# Designing a minibinder against a DjlA domain protein

The target was the co-chaperone DjlA N-terminal domain-containing protein from Oscillospiraceae.

Target sequence: MFLDEFGPIEAEAFLTLAADMIEEDGVVTEEESAMLDEYTRALGVIGFTYDACATAAARDTLAQLNEVSKRKVYMELYQFAMADGVEAPEERMALNELRDALQLSEEVCEKLELAVNELNAAYVAIDAALTDEEDAEETPAE

Starting binder: REEVRRELRGEARESLARLERGEPASDFTRFFMFHPRVYHPGLAELMRRRGITAAEILRLVIAAL

Predicted complex (target, then binder):
Amino acid sequence: MFLDEFGPIEAEAFLTLAADMIEEDGVVTEEESAMLDEYTRALGVIGFTYDACATAAARDTLAQLNEVSKRKVYMELYQFAMADGVEAPEERMALNELRDALQLSEEVCEKLELAVNELNAAYVAIDAALTDEEDAEETPAE
Amino acid sequence: REEVRRELRGEARESLARLERGEPASDFTRFFMFHPRVYHPGLAELMRRRGITAAEILRLVIAAL
Repeated sequence: MFLDEFGPIEAEAFLTLAADMIEEDGVVTEEESAMLDEYTRALGVIGFTYDACATAAARDTLAQLNEVSKRKVYMELYQFAMADGVEAPEERMALNELRDALQLSEEVCEKLELAVNELNAAYVAIDAALTDEEDAEETPAE
Repeated sequence: REEVRRELRGEARESLARLERGEPASDFTRFFMFHPRVYHPGLAELMRRRGITAAEILRLVIAAL
């Protein structure tokens, strides 16, 4: 992940926004909970607890990052929001608020979203190609 | 859209070159190593099981873009 160089304050801010995105649509799936756990572990935050009152401060904290780091935060949260392939209106609103808080332009954010989408499509294609290859080998070996 | 794919392909090529030179993994490489575990777990398992290297994944990504 892009964010492994974050200190504890920035890591908690990111996790707060990620958790808020999950909680905001009112339904937390097992997949969303597992994704949040993976990020929590990767960022090294022990005992993270979501606090909805902390979301504004979290955005302020991340807004102090340099331009490159802010773009990384946006990309990661967009990927997080699109994990199930369906963008809820609440997640779009949260992404728009994030864009504004980080002072990123709409053009930059559209490019970042397209980049994430193209990378995910590449992974899907690679997975499919390698899975088909493995299935073909298995079939003849029967 | 094609402009974005060209930029990504360029980043993937630079990341591959850095890896082949023995330099520390780029941010792009670390992204590709972490994100399959979370978002493409079937692919991540396949990569681990078959011993697919970071360089091989970068080459596949460049070809897929």

All structures and binding outcomes here came from computation, not from experiment.

## Trial 1: E3R

The change E3R reversed a charge in the binder's first helix, where E3 formed a salt bridge with target K111. The prediction for binding was flat, and the starting design stayed. R3 found no lasting partner on the target, so the lost bridge probably contributed little, as is common for ion pairs exposed to water.

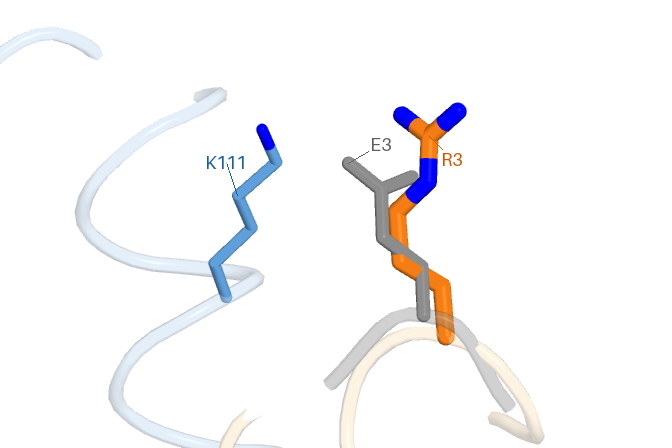
E3R beside target K111, with the old side chain in gray, the new one in orange and the target in blue. Dashes in these pictures mark polar contacts in a single prediction; a bond that most other predictions lack is treated as absent in the text.

## Trial 2: F31M

In the binder's second helix, F31 lay against target F2 and L119, and F31M replaced its ring with a flexible chain. The computed verdict was neutral, and the change was set aside. M31 touched target M75 instead, while binder R30 lost its backbone hydrogen bond to target M1. One hydrophobic contact apparently stood in for the others.

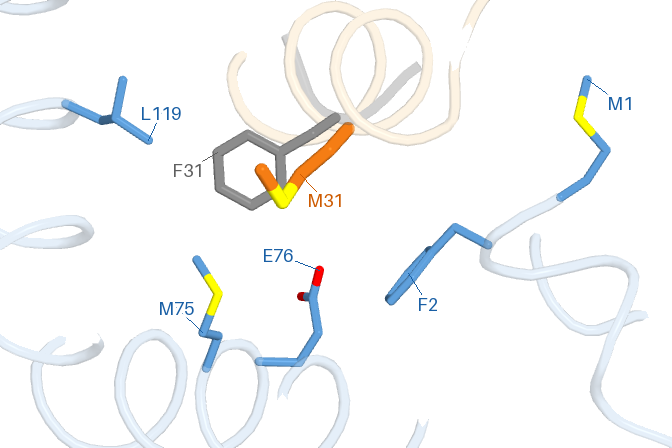
F31M among target M1, F2, M75, E76 and L119.

## Trial 3: R30K

R30K altered the neighboring binder residue, which had a salt bridge to target D4 and a backbone hydrogen bond to target M1. With lysine, the target was predicted to be held about as tightly, so R30 stayed. K30 kept the bridge and rested against M1 without the hydrogen bond, suggesting that either positive side chain could serve.

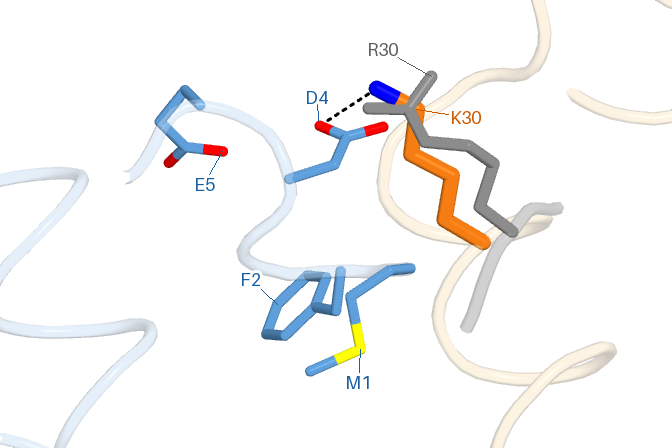
R30K with target M1, F2, D4 and E5.

## Trial 4: R30H

R30H put a shorter, mostly uncharged side chain in place of the same arginine, with its links to target M1 and D4. Predicted binding was again level, and the change was not kept. H30 touched M1 but made neither polar link, which implied that even the bridge to D4 was dispensable.

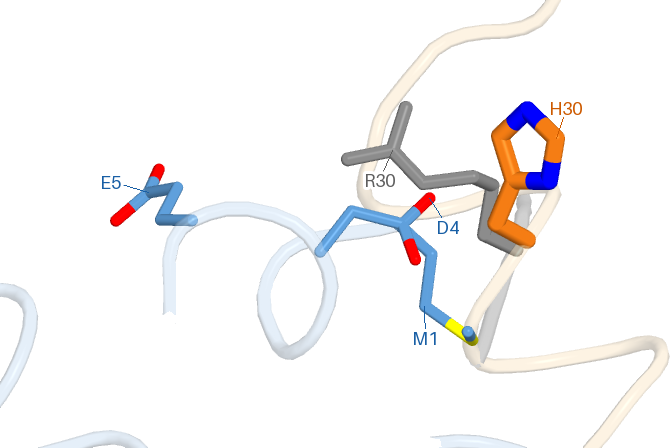
R30H near target M1, D4 and E5.

## Trial 5: F31Y

F31Y added a hydroxyl to the binder ring that contacted target F2 and L119. The modelled verdict was a loss, and phenylalanine remained. The variant could not be placed reliably on the target, so there were no new contacts to interpret. One possibility was that a polar group fitted poorly among these hydrophobic neighbors.

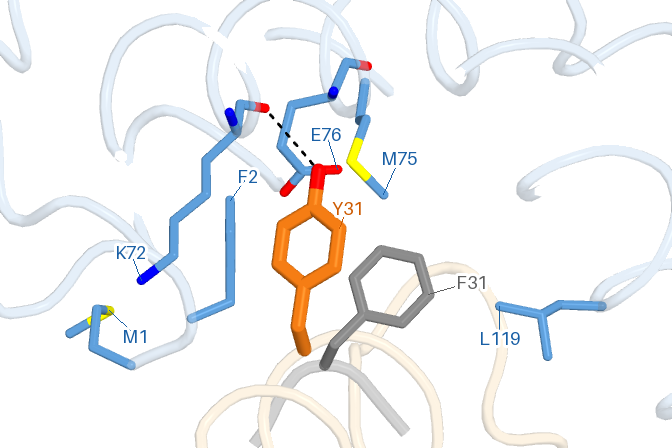
F31Y among target M1, F2, K72, M75, E76 and L119.

## Trial 6: L46M and L60T

Two binder leucines changed together: L46M in the third helix, where leucine touched target L130, and L60T in the fourth, where it touched target I126. With both adopted, the target was expected to be held more weakly, and neither was kept. No trustworthy binding arrangement emerged. A small, polar threonine might have covered I126 poorly, but the two effects could not be separated.

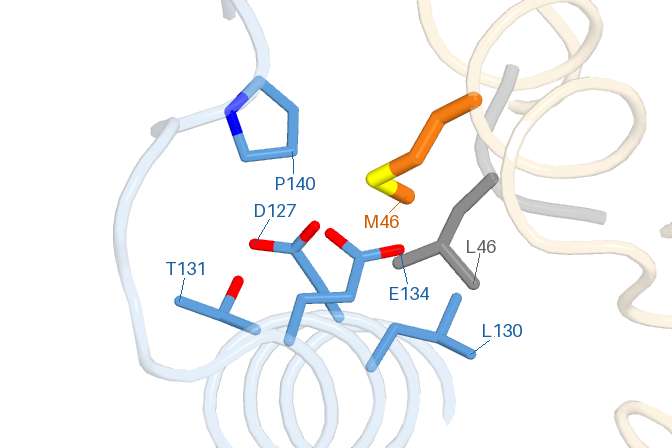
L46M with target D127, L130, T131, E134 and P140.

## Trial 7: L46R

L46R introduced a positive charge where binder L46 rested on target L130. Predicted binding went up, and this variant became the best design so far.

R46 formed salt bridges with target D127 and E134 and a hydrogen bond with target T131. These residues surround L130 on one face of a helix, and arginine's length and charged tip probably engaged polar groups that leucine could not use. Packing shifted elsewhere too, with binder F31 gaining target M75 and Q79, and binder L8 and F28 leaving target L119.

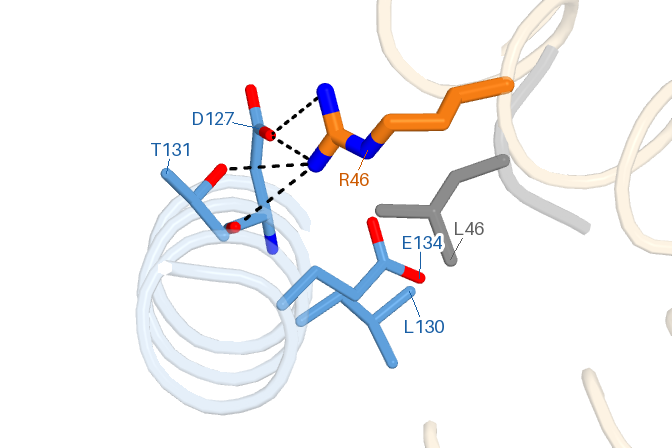
L46R beside target D127, L130, T131 and E134.

## Trial 8: R1V

In the design now carrying R46, the binder's first residue lay against target L114. R1V made it short, branched and hydrophobic. The computed result was a loss, so R1 stayed. V1 touched target E118 instead, and a nonpolar side chain may have been a poor neighbor for that carboxylate. Several contacts along the binder's second helix also disappeared.

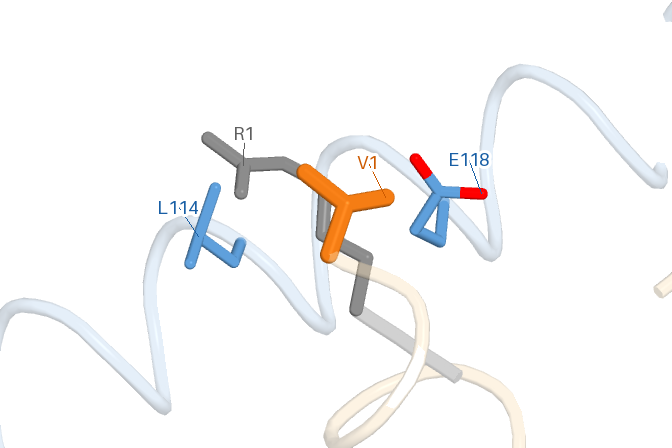
R1V with target L114 and E118.

## Trial 9: V61N

Binder V61, in the fourth helix, packed against target Y123 in the best design so far. V61N substituted a polar amide. The variant was predicted to grip the target more weakly and was dropped. N61 only grazed target L119, A122, Y123 and I126. This largely hydrophobic patch likely offered little to repay an amide for giving up water.

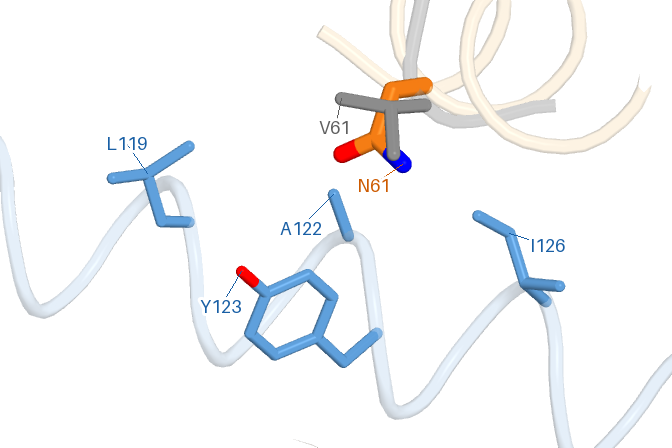
V61N near target L119, A122, Y123 and I126.

## Trial 10: F31H

F31H placed a smaller, polar ring where binder F31 now contacted target M75, E76, Q79 and L119. Predicted binding went down, and F31 was retained. H31 lay against target M1 and F2 instead, and binder F34 lost its packing with target E38, Y39 and A42. Taken with the tyrosine and methionine variants, this suggested that position 31 needed hydrophobic character more than an aromatic ring.

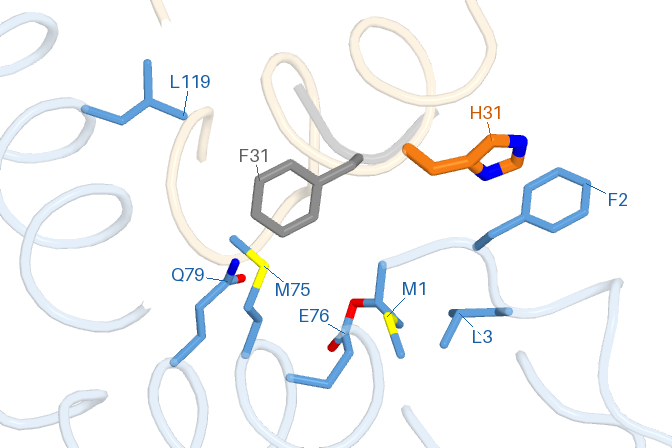
F31H among target M1, F2, M75, E76, Q79 and L119.

## Trial 11: Y39R

Y39R replaced a tyrosine at the end of the binder's second helix. It had nestled among target M35, Y39, Q79, F80 and A83, hydrogen bonding to the target's own Y39 and the backbone of F80. The modelled verdict was a loss, and the tyrosine stayed.

R39 still touched target M35 and A83, and it hydrogen bonded to target Q79 and the backbone of target M82. Those bonds apparently could not replace the fit of a flat ring against two aromatic neighbors.

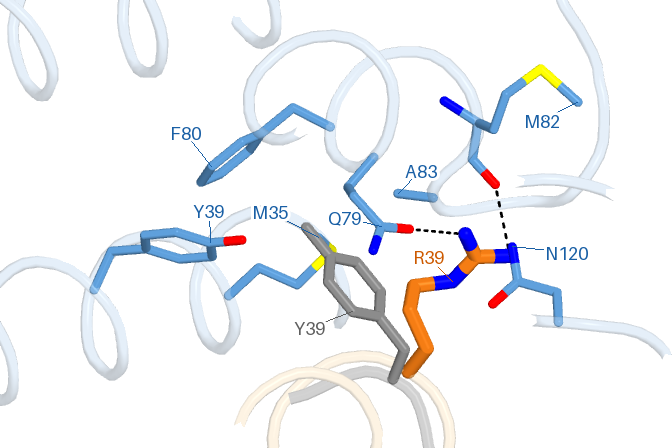
Binder Y39R among target M35, Y39, Q79, F80, M82 and A83.

## Trial 12: R5M

In the first helix, binder R5 both lay against target E118 and formed a salt bridge with it. R5M kept a long side chain but removed the charge. The expected hold on the target was weaker, so the change was discarded. M5 preserved only the packing, which suggested that E118 was better served by a polar partner.

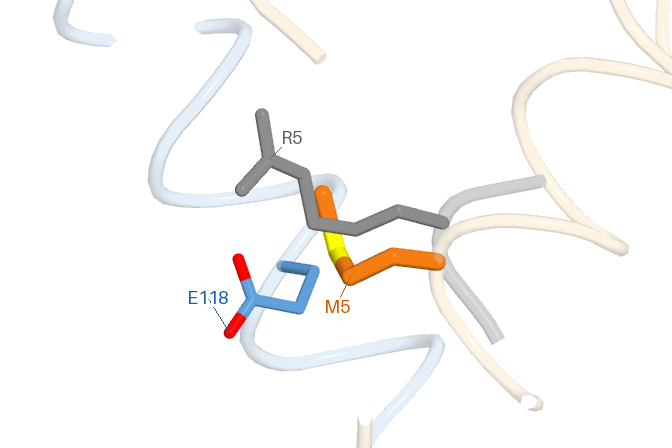
R5M beside target E118.

## Trial 13: H35Y and Y39I

H35Y and Y39I changed the binder's second helix together. H35 had hydrogen bonded to target Q79 and N120 and touched target L119 and Y123, while binder Y39 filled the site lined by target M35, Y39, Q79, F80 and A83. Predicted binding fell sharply, and neither change was kept.

Y35 retained target Q79 and Y123 but lost N120 and L119, and I39 reached only target M35. Stripping those contacts from position 39 was a plausible cause, although the blame could not be divided between the changes.

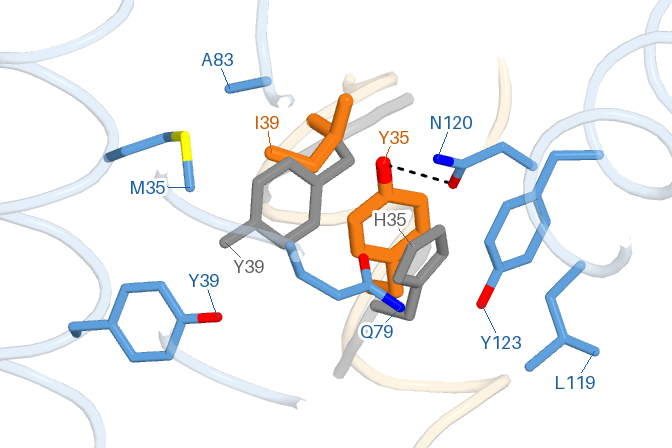
Binder Y39I and H35Y with target M35, Y39, Q79, A83, L119, N120 and Y123.

## Trial 14: R1S

R1S put a small polar residue at the binder's N terminus, where arginine touched target L114. The computed verdict was a gain, and S1 joined R46 in the best design so far.

S1 made a hydrogen bond to target E118 through backbone atoms, while binder L8 regained target L119 and binder F32 regained target Y123. Serine often suits the beginning of a helix and may have helped settle this end against E118. Removing arginine was unlikely to be the whole explanation, since valine had fared worse.

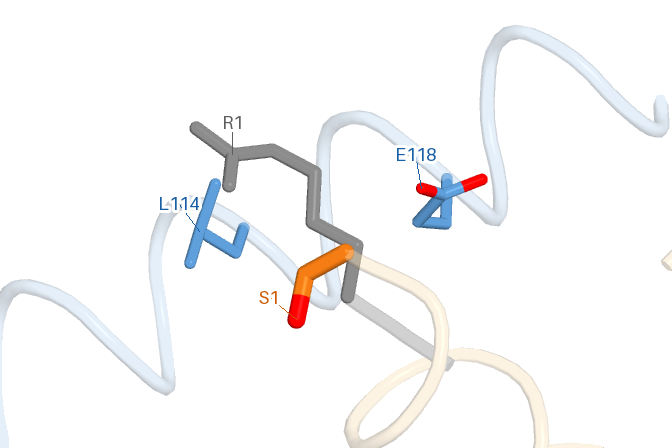
R1S with target L114 and E118.

## Trial 15: H35N

Binder H35 now hydrogen bonded to target E76 and lay against target Q79 and Y123. H35N exchanged its ring for a small amide. The target was predicted to be held about equally well, so histidine stayed. N35 hydrogen bonded to Q79 and still touched Y123, apparently trading one polar partner for a comparable one.

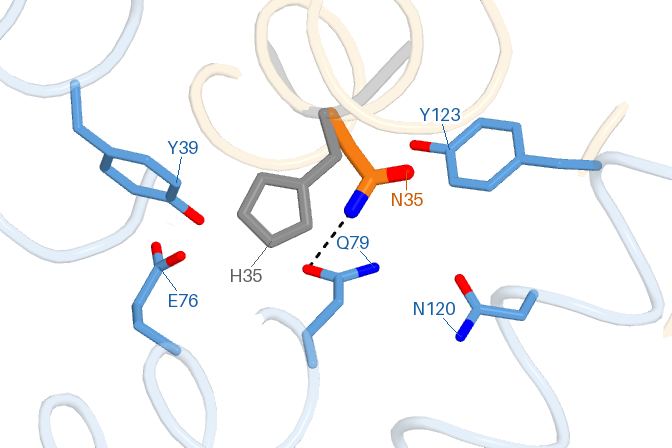
H35N among target Y39, E76, Q79, N120 and Y123.

## Trial 16: R37P

R37P brought proline into the binder's second helix, where R37 formed a salt bridge with target E38 but also sat near the positive target R41. The binding prediction was flat, and R37 remained. P37 made no persistent contact with the target. Losing an attraction and a repulsion together may have left the balance unchanged.

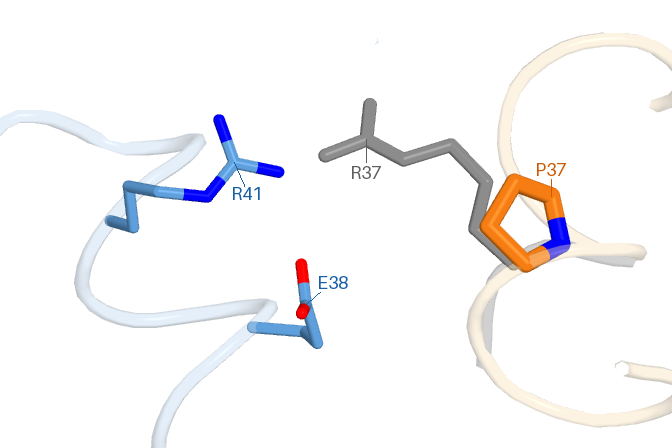
R37P near target E38 and R41.

## Trial 17: E3R and Y39H

This trial combined E3R, at the binder's salt bridge to target K111, with Y39H, at the tyrosine seated among target M35, Y39, Q79, F80 and A83. The modelled result was a loss, and both changes were dropped.

R3 again had no stable partner. H39 kept a hydrogen bond to target Y39 and contact with Q79, but no longer reached M35, F80 or A83. Because E3R alone had been neutral, albeit in the starting design, the smaller ring at position 39 was the likelier cause.

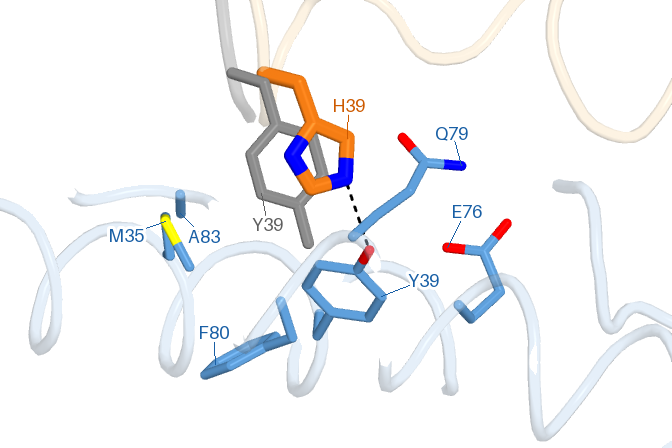
Binder Y39H among target M35, Y39, E76, Q79, F80 and A83.

## Trial 18: F31M and F32V

F31M and F32V removed adjacent rings from the binder's second helix. F31 had touched target F2 and L119, while F32 touched target L119 and Y123 and made a backbone hydrogen bond to Y123. With both adopted, the target was predicted to be held far more tightly, and the pair was carried into the best design so far.

M31 contacted target F2, M75 and L119 together, while V32 kept only the packing with Y123. Binder L65 also gained target A122. These contacts did not readily explain so large a gain, though slimmer side chains may have relieved crowding. F31M had been neutral in the starting design and F32V was never tried alone, so the credit belonged to the pair.

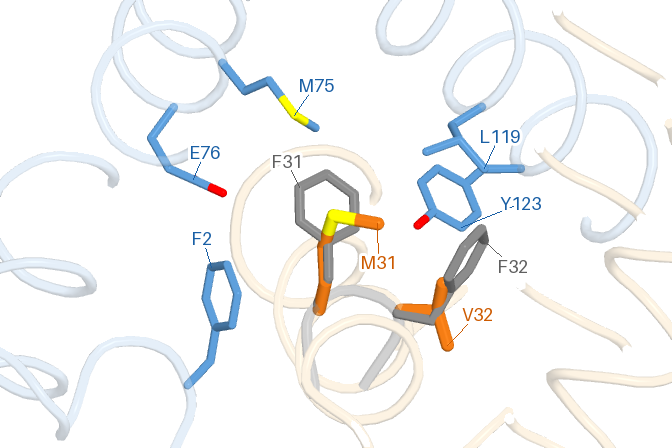
F31M and F32V with target F2, M75, E76, L119 and Y123.

## Trial 19: R5N

R5N shortened and neutralized the binder arginine that lay along target E118 and formed a salt bridge with it. Predicted binding stayed level, and R5 was kept. N5 still touched E118 and made a hydrogen bond to it. Set beside the loss with methionine in an earlier design, this suggested that a polar interaction mattered here more than a full charge.

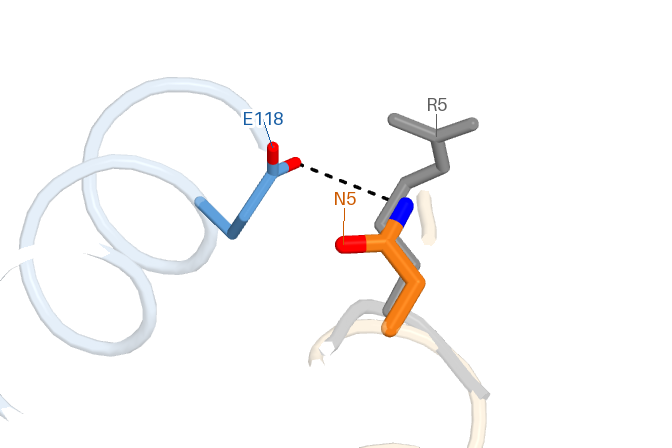
R5N beside target E118.

## The final design

The best design overall came from trial 18 and carried R1S, F31M, F32V and L46R. It was predicted to bind far better than the start, with a confidently modelled interface.

Final binder: SEEVRRELRGEARESLARLERGEPASDFTRMVMFHPRVYHPGLAERMRRRGITAAEILRLVIAAL

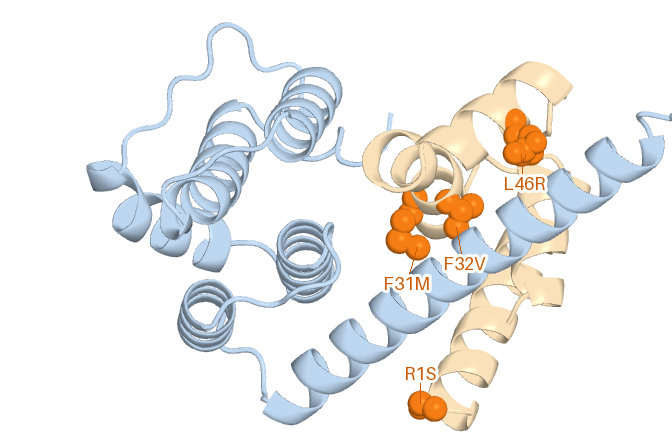
The final complex, with the target in pale blue, the binder in pale orange and the side chains that differ from the start as orange spheres.

## What this target wants from a binder

The predictions favored a second binder helix that carried the center of the interface. Binder position 39 did best as tyrosine, which packed among target M35, Y39, Q79, F80 and A83 and also supplied a hydrogen bond. Binder positions 31 and 32 did best as methionine and valine together, a hydrophobic pair of moderate size facing target F2, M75, L119 and Y123. Either histidine or asparagine served at binder position 35, each offering a hydrogen bond.

Around that center, the predictions favored polar partners for the target's acidic side chains. Arginine at binder position 46 reached target D127, T131 and E134. Near target E118, serine was preferred at binder position 1, and arginine or asparagine at position 5. Not every salt bridge counted, since those from binder positions 3, 30 and 37 could each be removed with little predicted effect.

The predictions argued against polar rings at binder position 31, an amide at 61, and hydrophobic replacements at 1 and 5. They also disfavored the combination of L46M and L60T, and every variant that gave up the binder's tyrosine at position 39.